Reading a small binder's grip on a NUDIX hydrolase

The surface we are looking at belongs to a NUDIX hydrolase from the Rhizobium/Agrobacterium group. It is built from strands and loops, with helices at the edges, and it mixes arginines with leucines and aromatic rings.

The target sequence: MTSLTLADRLAVGSSRRASKIQYGAVPYQMIEGRCAFLLITSRRTGRWIFPKGSPIEGLTPQETAAREAFEEAGVEGYVHPQSVGSYRTVKQLLRRTILNVEVFPLKVERQLEEWPEIGQRYRHWVMLKEAKRLLSDRGAIAMAEAVERLVASRASPR

The starting design, a helical minibinder of 82 residues: HESYERYHKKPQLRRMIERGEEALAAGGRESRAEVLEALDDAAMVLADILGEEVIMAILTGKDPEADLRRLIEILRRELRKL

This is the structural model for those sequences.
């Protein structure tokens, strides 16, 4: 049984104000047959997250996710058309502000050495075990697990 | 590797302390909003380390500046462990 996240507990224990939707990417790469994930730190608190942001006018959710991965993490690649799910995360703990993040796998094809938010965030490639230790949100961990299961079932280089 | 955790965590804690201290040093009505934001951010970072129940038990809710000073002291203690 999956335990409730902090965001879930806050949502149950208080009146909902506004849940805002965001779109995010789960950037991944296959390295010697294993799935690696790219994590970044949030600008405000330095917590480990996947790239994400608010809907961008004129862009699809997938295009928004790709834009955020480029701007925040300096990566580009193939964004899967189907989401692997969504998770809730806390924007403000004491003010009980919750975000709903729908995420799309992004197979990284290019990693840039200069990008819009270079110097504002750490960028770190990890395997799932380390991702589970670093990611602040259990929901984000569940998304990483879903991506790994998805790509393992589709890829079998021999 | 353990190095990535230490490399990131020290700057993270220092920044939360600095932001908290800057908020406390500011004057006027905007100072209260900055204190509340700094308090929320510090609480989130410390909840990752110590657990949300611990942090929620520490906060009184009566005096945001006093609560923030309390979290800054805890941040300094955690920083010294690194």
């Amino acid at each position: 049984m999956t335990s409730l996240t902090l965001a879930d507990r806050l949502a149950v224990g208080s009146s909902r104000r506004a849940s805002k939707i965001q779109y995010g990417a789960v950037p991944y790469q296959m390295i010697e047959g294993r799935c690696a994930f790219l994590l970044i730190t949030s600008r405000r608190t330095g917590r480990w997250i996947f790239p994400k942001g608010s809907p961008i006018e004129g862009l699809t959710p997938q295009e928004t996710a790709a834009r955020e991965a480029f701007e925040e993490a300096g990566v580009e690649g193939y964004v899967h058309p189907q989401s692997v799910g969504s998770y809730r995360t806390v924007k403000q703990l004491l003010r009980r502000t919750i975000l709903n993040v729908e995420v799309f796998p992004l197979k990284v094809e290019r990693q840039l050495e200069e990008w819009p938010e270079i110097g504002q965030r750490y960028r770190h490639w990890v395997m799932l075990k380390e991702a589970k230790r670093l990611l602040s949100d259990r929901g984000a961990i569940a998304m990483a697990e879903a991506v790994e299961r998805l790509v393992a079932s589709r890829a079998s280089p021999r | 590797h353990e190095s990535y955790e230490r490399y990131h965590k020290k700057p993270q804690l220092r920044r939360m302390i600095e932001r908290g201290e800057e908020a406390l040093a500011a004057g006027g009505r905007e100072s209260r909003a900055e204190v509340l934001e700094a308090l929320d951010d510090a609480a989130m970072v410390l909840a990752d380390i110590l657990g949300e129940e611990v942090i929620m038990a520490i906060l009184t809710g009566k005096d945001p500046e006093a609560d923030l000073r309390r979290l800054i002291e805890i941040l300094r203690r955690e920083l010294r462990k690194l």

The binder's first helix ran past the target's Trp48, Tyr122 and His124. Its second lay against two target stretches, Arg44 to Arg47 and Gln92 to Arg95. Every structure here was computed, and every gain, loss or tie is likewise an estimate, not a measurement. Each variant was built on the best design so far, our baseline, and mutations always refer to the binder.

We began with M44K, in the second helix, where methionine rested on the target's Arg47 and Leu93. It was predicted to boost binding and became the baseline. Lysine kept both contacts and added a hydrogen bond to the backbone of target Lys91. Elsewhere, binder Glu37 gained a salt bridge to target Arg44, while binder Leu59 left target Leu94. The new polar contacts probably outweighed the cost of a positive charge beside Arg47.

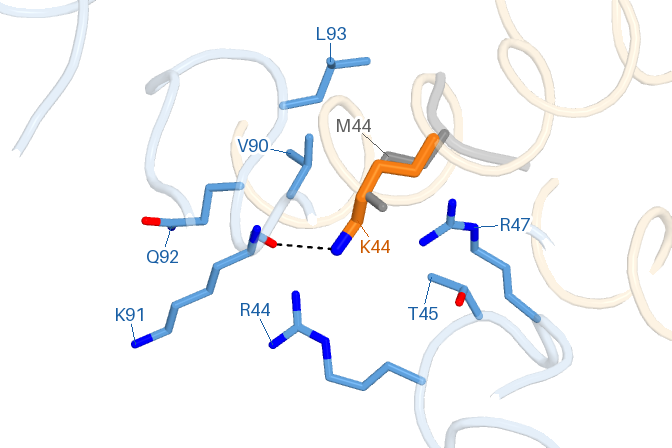
M44K near target Arg47, Lys91 and Leu93, with the old side chain gray, the new one orange and target residues blue. The close-ups each come from a single predicted structure, whose polar contacts are dashed; the text counts only contacts that most of the models share.

Next came D40W with G61Q. Binder Asp40 nestled against target Gln92, Leu93 and Leu94, hydrogen bonding to both leucines' backbones; Gly61, in a loop, had no steady contact. The result was a large predicted loss, with no reliable pose. Tryptophan is bulky and cannot mimic a carboxylate, which makes it the likelier cause, though the mutations were not separated.

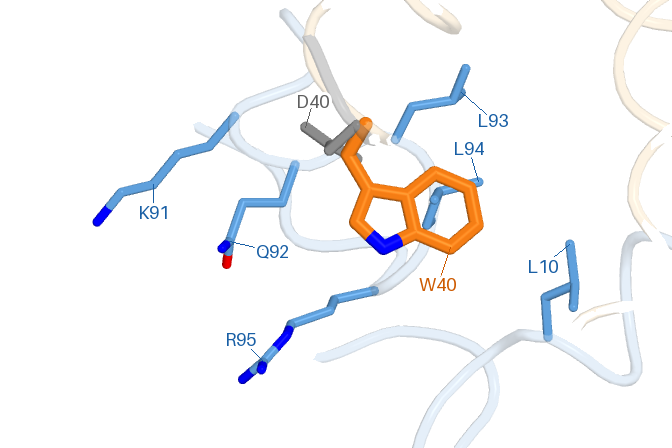
D40W, overlaid on the baseline pose, beside target Gln92, Leu93 and Leu94.

R19I was paired with E52F. In the first helix, Arg19 hydrogen bonded to the backbone of target Arg44, while Glu52, in the third, had no steady partner in this baseline. Predicted binding diminished sharply, and the binder could not be confidently placed. Isoleucine's side chain cannot make that bond, but the new aromatic ring may also have mattered.

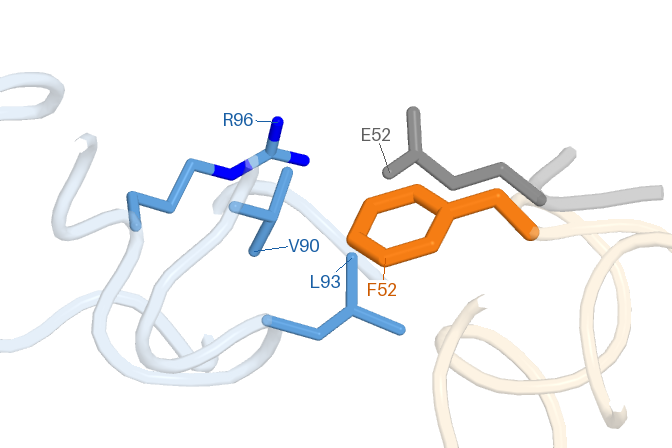
E52F, overlaid on the baseline pose, near target Val90, Leu93 and Arg96.

E37D and L39F both altered the second helix, where Glu37 formed its salt bridge with target Arg44 and Leu39 touched target Leu94. Together they brought a large predicted loss and no dependable model of the complex. These substitutions look conservative, yet aspartate may fall short of the arginine, and phenylalanine may crowd the leucine.

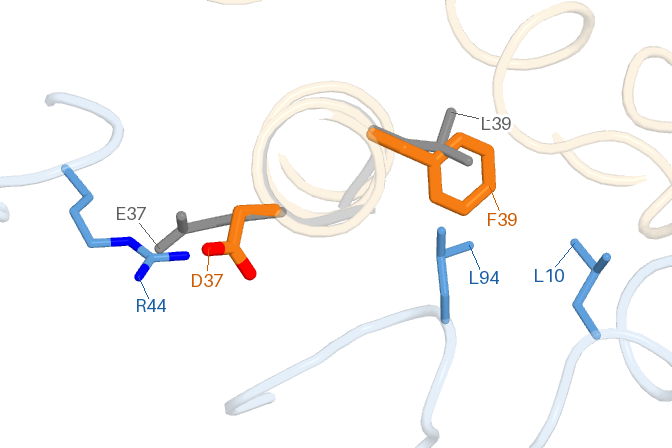
E37D and L39F, overlaid on the baseline pose, with target Arg44 and Leu94.

A43R and E52N replaced a second-helix alanine that grazed target Leu93 and, again, the unpartnered Glu52. This variant was predicted to diminish binding greatly, leaving its position uncertain. Perhaps arginine had no room beside Leu93, or perhaps losing an acid hurt against this arginine-rich surface.

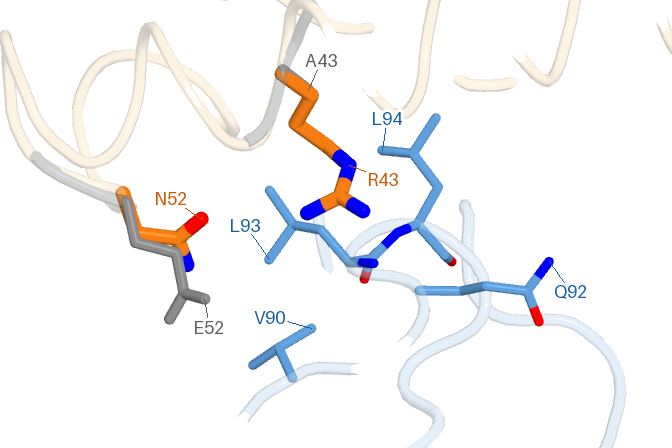
A43R and E52N, overlaid on the baseline pose, near target Val90, Leu93 and Leu94.

A43N changed the same alanine, this time with D48T. Binder Asp48 made a salt bridge to target Arg47 and a hydrogen bond to target Ser136. The predicted loss was large, and no credible pose emerged. Threonine gives up the charge that suited Arg47. Both replacements for Ala43 were also larger than alanine, so crowding remains possible, although neither was tested alone.

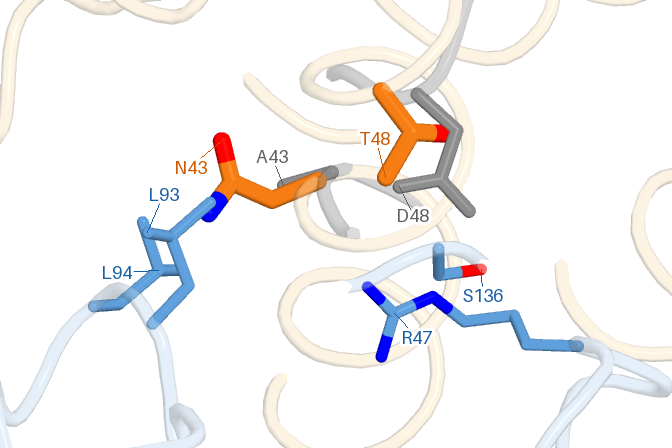
D48T and A43N, overlaid on the baseline pose, with target Arg47, Leu93 and Ser136.

Turning to the first helix, we had Y4I with H8Y. Tyr4 touched target His124, and His8 lay against target Trp48 and Tyr122. The pair gave a predicted gain and joined M44K in the baseline. Ile4 kept His124 and also reached target Glu130 and Leu134, while Tyr8 retained both aromatic neighbours. A branched hydrophobic side chain may fit that corner better, and tyrosine offers a broader ring for packing, but the credit cannot be divided.

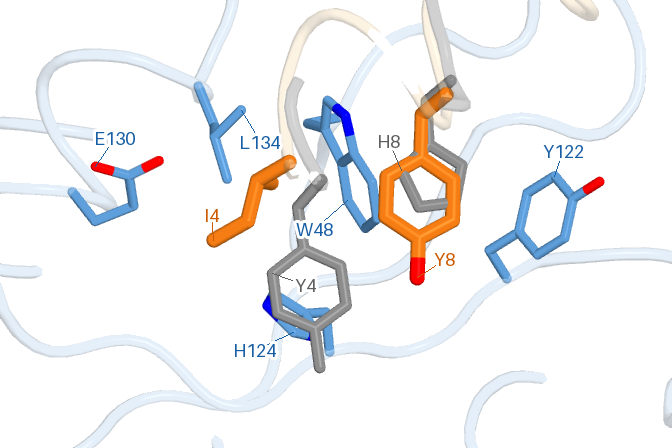
Y4I and H8Y among target Trp48, Tyr122, His124, Glu130 and Leu134.

E34R and G61R placed arginines in the second helix and a loop, at sites without steady contacts. Predicted binding was essentially unchanged, so the baseline stayed. Arg34 found no partner. Arg61 hydrogen bonded to the backbone of target Leu94, and binder Leu59 returned to that leucine, but Arg61 also approached target Arg96. Repulsion may have offset the additions.

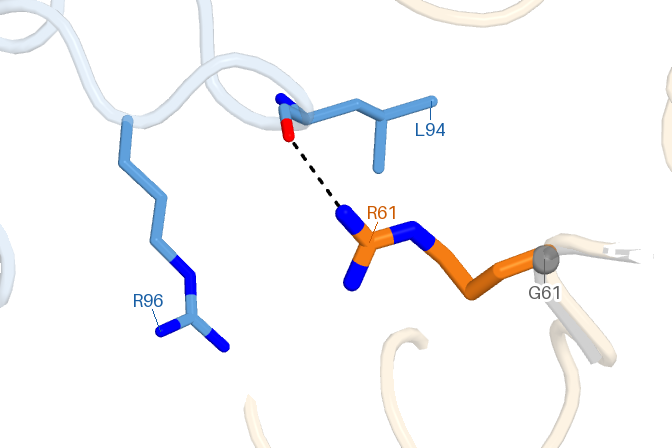
G61R beside target Leu94 and Arg96.

Then G61R was tried alone, replacing the same unengaged glycine. The prediction was again a tie. Arg61 sat near target Arg96 without the hydrogen bond, suggesting that bond was not dependable. Binder Leu59 regained target Leu94, while binder Ile4 and Asp40 lost packing against target Leu134 and Leu94, respectively.

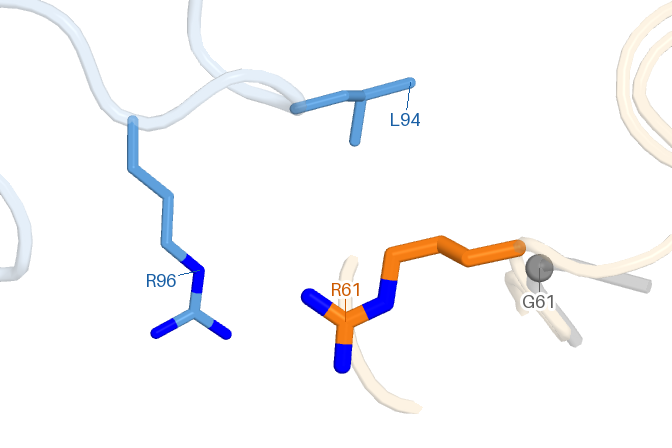
G61R on its own, with target Leu94 and Arg96.

E65A removed a fourth-helix glutamate that had no steady hold on the target. There was no appreciable predicted gain or loss. Alanine made no contact either, as we might expect away from the interface.

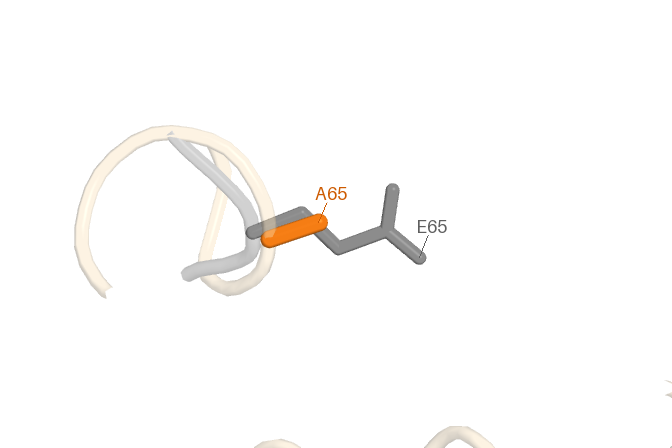
E65A, with no target residue close enough to draw.

Q12M came with D40P. In the first helix, Gln12 hydrogen bonded to the backbones of target Thr45 and Gly46; Asp40 did the same at Leu93 and Leu94. A large predicted loss followed, without a trustworthy pose. Neither new side chain can reproduce those bonds, and proline may also distort the second helix. Both variants that replaced Asp40 had now fared badly, though each carried another mutation.

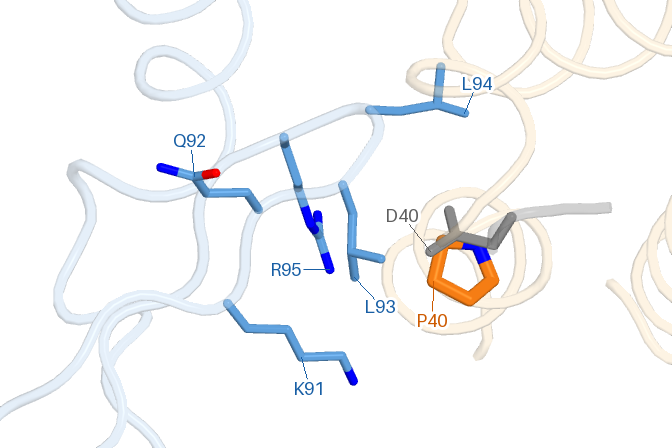
D40P, overlaid on the baseline pose, beside target Gln92, Leu93 and Leu94.

A57S, in the third helix, accompanied G61R, and neither original residue had a steady target contact. Predicted binding held level. Ser57 stayed unengaged, and Arg61 again lay near target Arg96, apparently offering nothing useful.

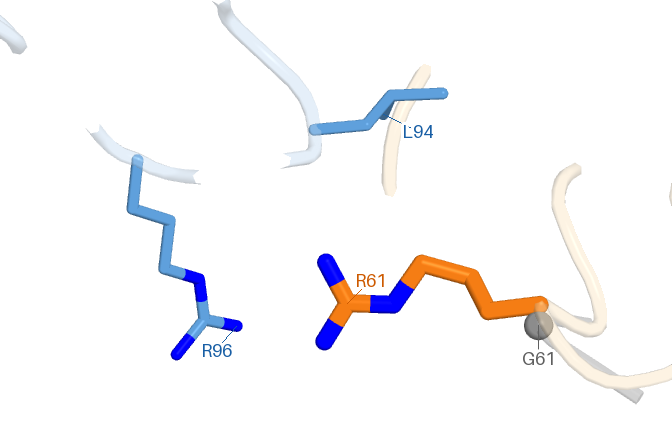
G61R in the variant with A57S, near target Leu94 and Arg96.

R6Q and P11K changed two first-helix residues with no lasting contacts. The pair came out neutral in the prediction. Gln6 remained free, while Lys11 packed against target Tyr122 and hydrogen bonded to it. Other contacts shifted both ways: binder Lys44 gained a bond to the backbone of target Val90, for instance, while binder Ile4 lost target Leu134. These exchanges may have cancelled.

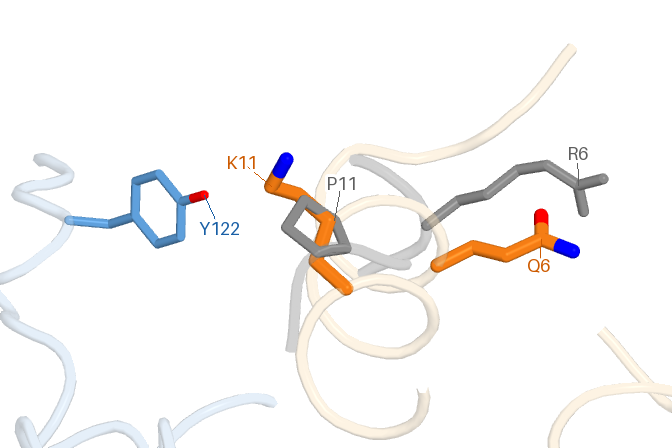
R6Q and P11K, with target Tyr122.

G61R was then combined with K62R, at neighbouring loop positions lacking steady partners. We saw no real change in predicted binding. Arg61 bonded to the backbone of target Leu94 but remained near Arg96, and Arg62 found nothing. Binder Leu59 gained packing on Leu94 as Asp40 lost it, seemingly another even trade.

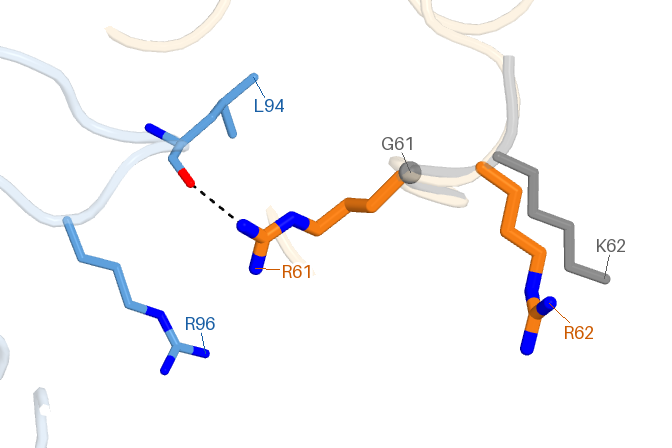
G61R and K62R near target Leu94 and Arg96.

V45K replaced a second-helix valine tucked against target Thr45 and Arg47. This single mutation was predicted to diminish binding severely, and no convincing pose remained. A long, charged side chain probably fitted poorly in that snug spot, especially beside an arginine. Compare Lys44 next door, which also neighboured Arg47 but could reach a backbone partner.

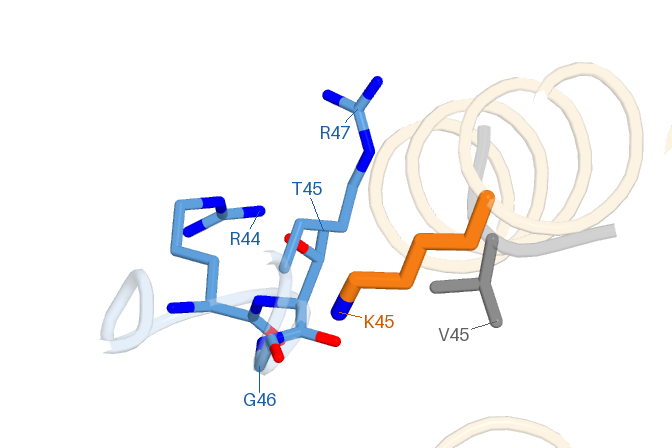
V45K, overlaid on the baseline pose, with target Thr45 and Arg47.

I58A trimmed a third-helix isoleucine with no steady target contact. Predicted binding stayed about where it was. Ala58 made no contact either. Binder Glu52 moved from target Leu6 to Leu93, and binder Met56 left Leu93, suggesting some freedom along this edge.

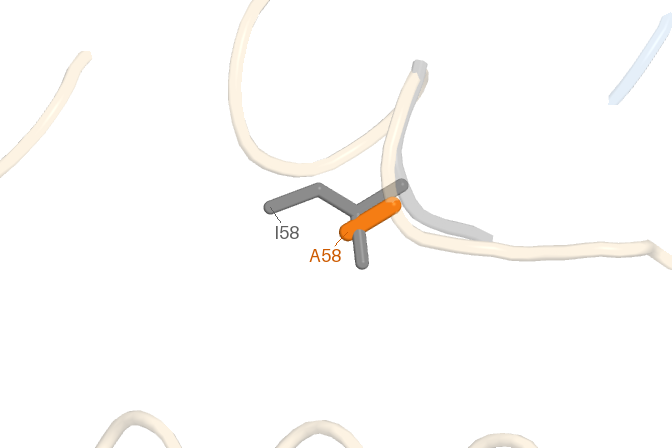
I58A, with the baseline overlaid on the variant's pose and no target residue close enough to draw.

The best design overall therefore carried M44K, Y4I and H8Y. It showed a predicted gain over the start, with a confidently modelled interface.

The final sequence: HESIERYYKKPQLRRMIERGEEALAAGGRESRAEVLEALDDAAKVLADILGEEVIMAILTGKDPEADLRRLIEILRRELRKL

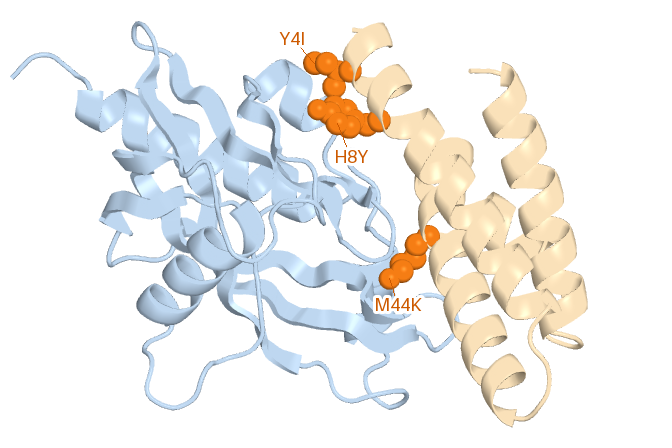
The final complex, target pale blue and binder pale orange, with the side chains at mutated positions as orange spheres.

So what does this target want? The predictions favor binder acids facing its arginines: Glu37 and Asp41 at Arg44, Asp48 at Arg47 and, in the final model, Glu5 at Arg133. They favor side chains that hydrogen bond to its exposed backbone: Gln12 at Thr45 and Gly46, Arg19 at Arg44, Asp40 at Leu93 and Leu94, and Lys44 at Lys91. They also favor well-fitted packing, with Ile4 against target His124 and Leu134, Tyr8 against Trp48 and Tyr122, Leu39 against Leu94, and Val45 against Thr45 and Arg47.

The clearest thing to avoid is lysine at binder position 45. Paired mutations also caution against enlarging Leu39 or Ala43, shortening Glu37, or replacing Gln12, Arg19, Asp40, Asp48 or Glu52. The changes tried at binder positions 6, 11, 34, 57, 58, 61, 62 and 65 were tolerated but brought no predicted gain. The models favor preserving the close fit of the first two helices over adding contacts at the rim.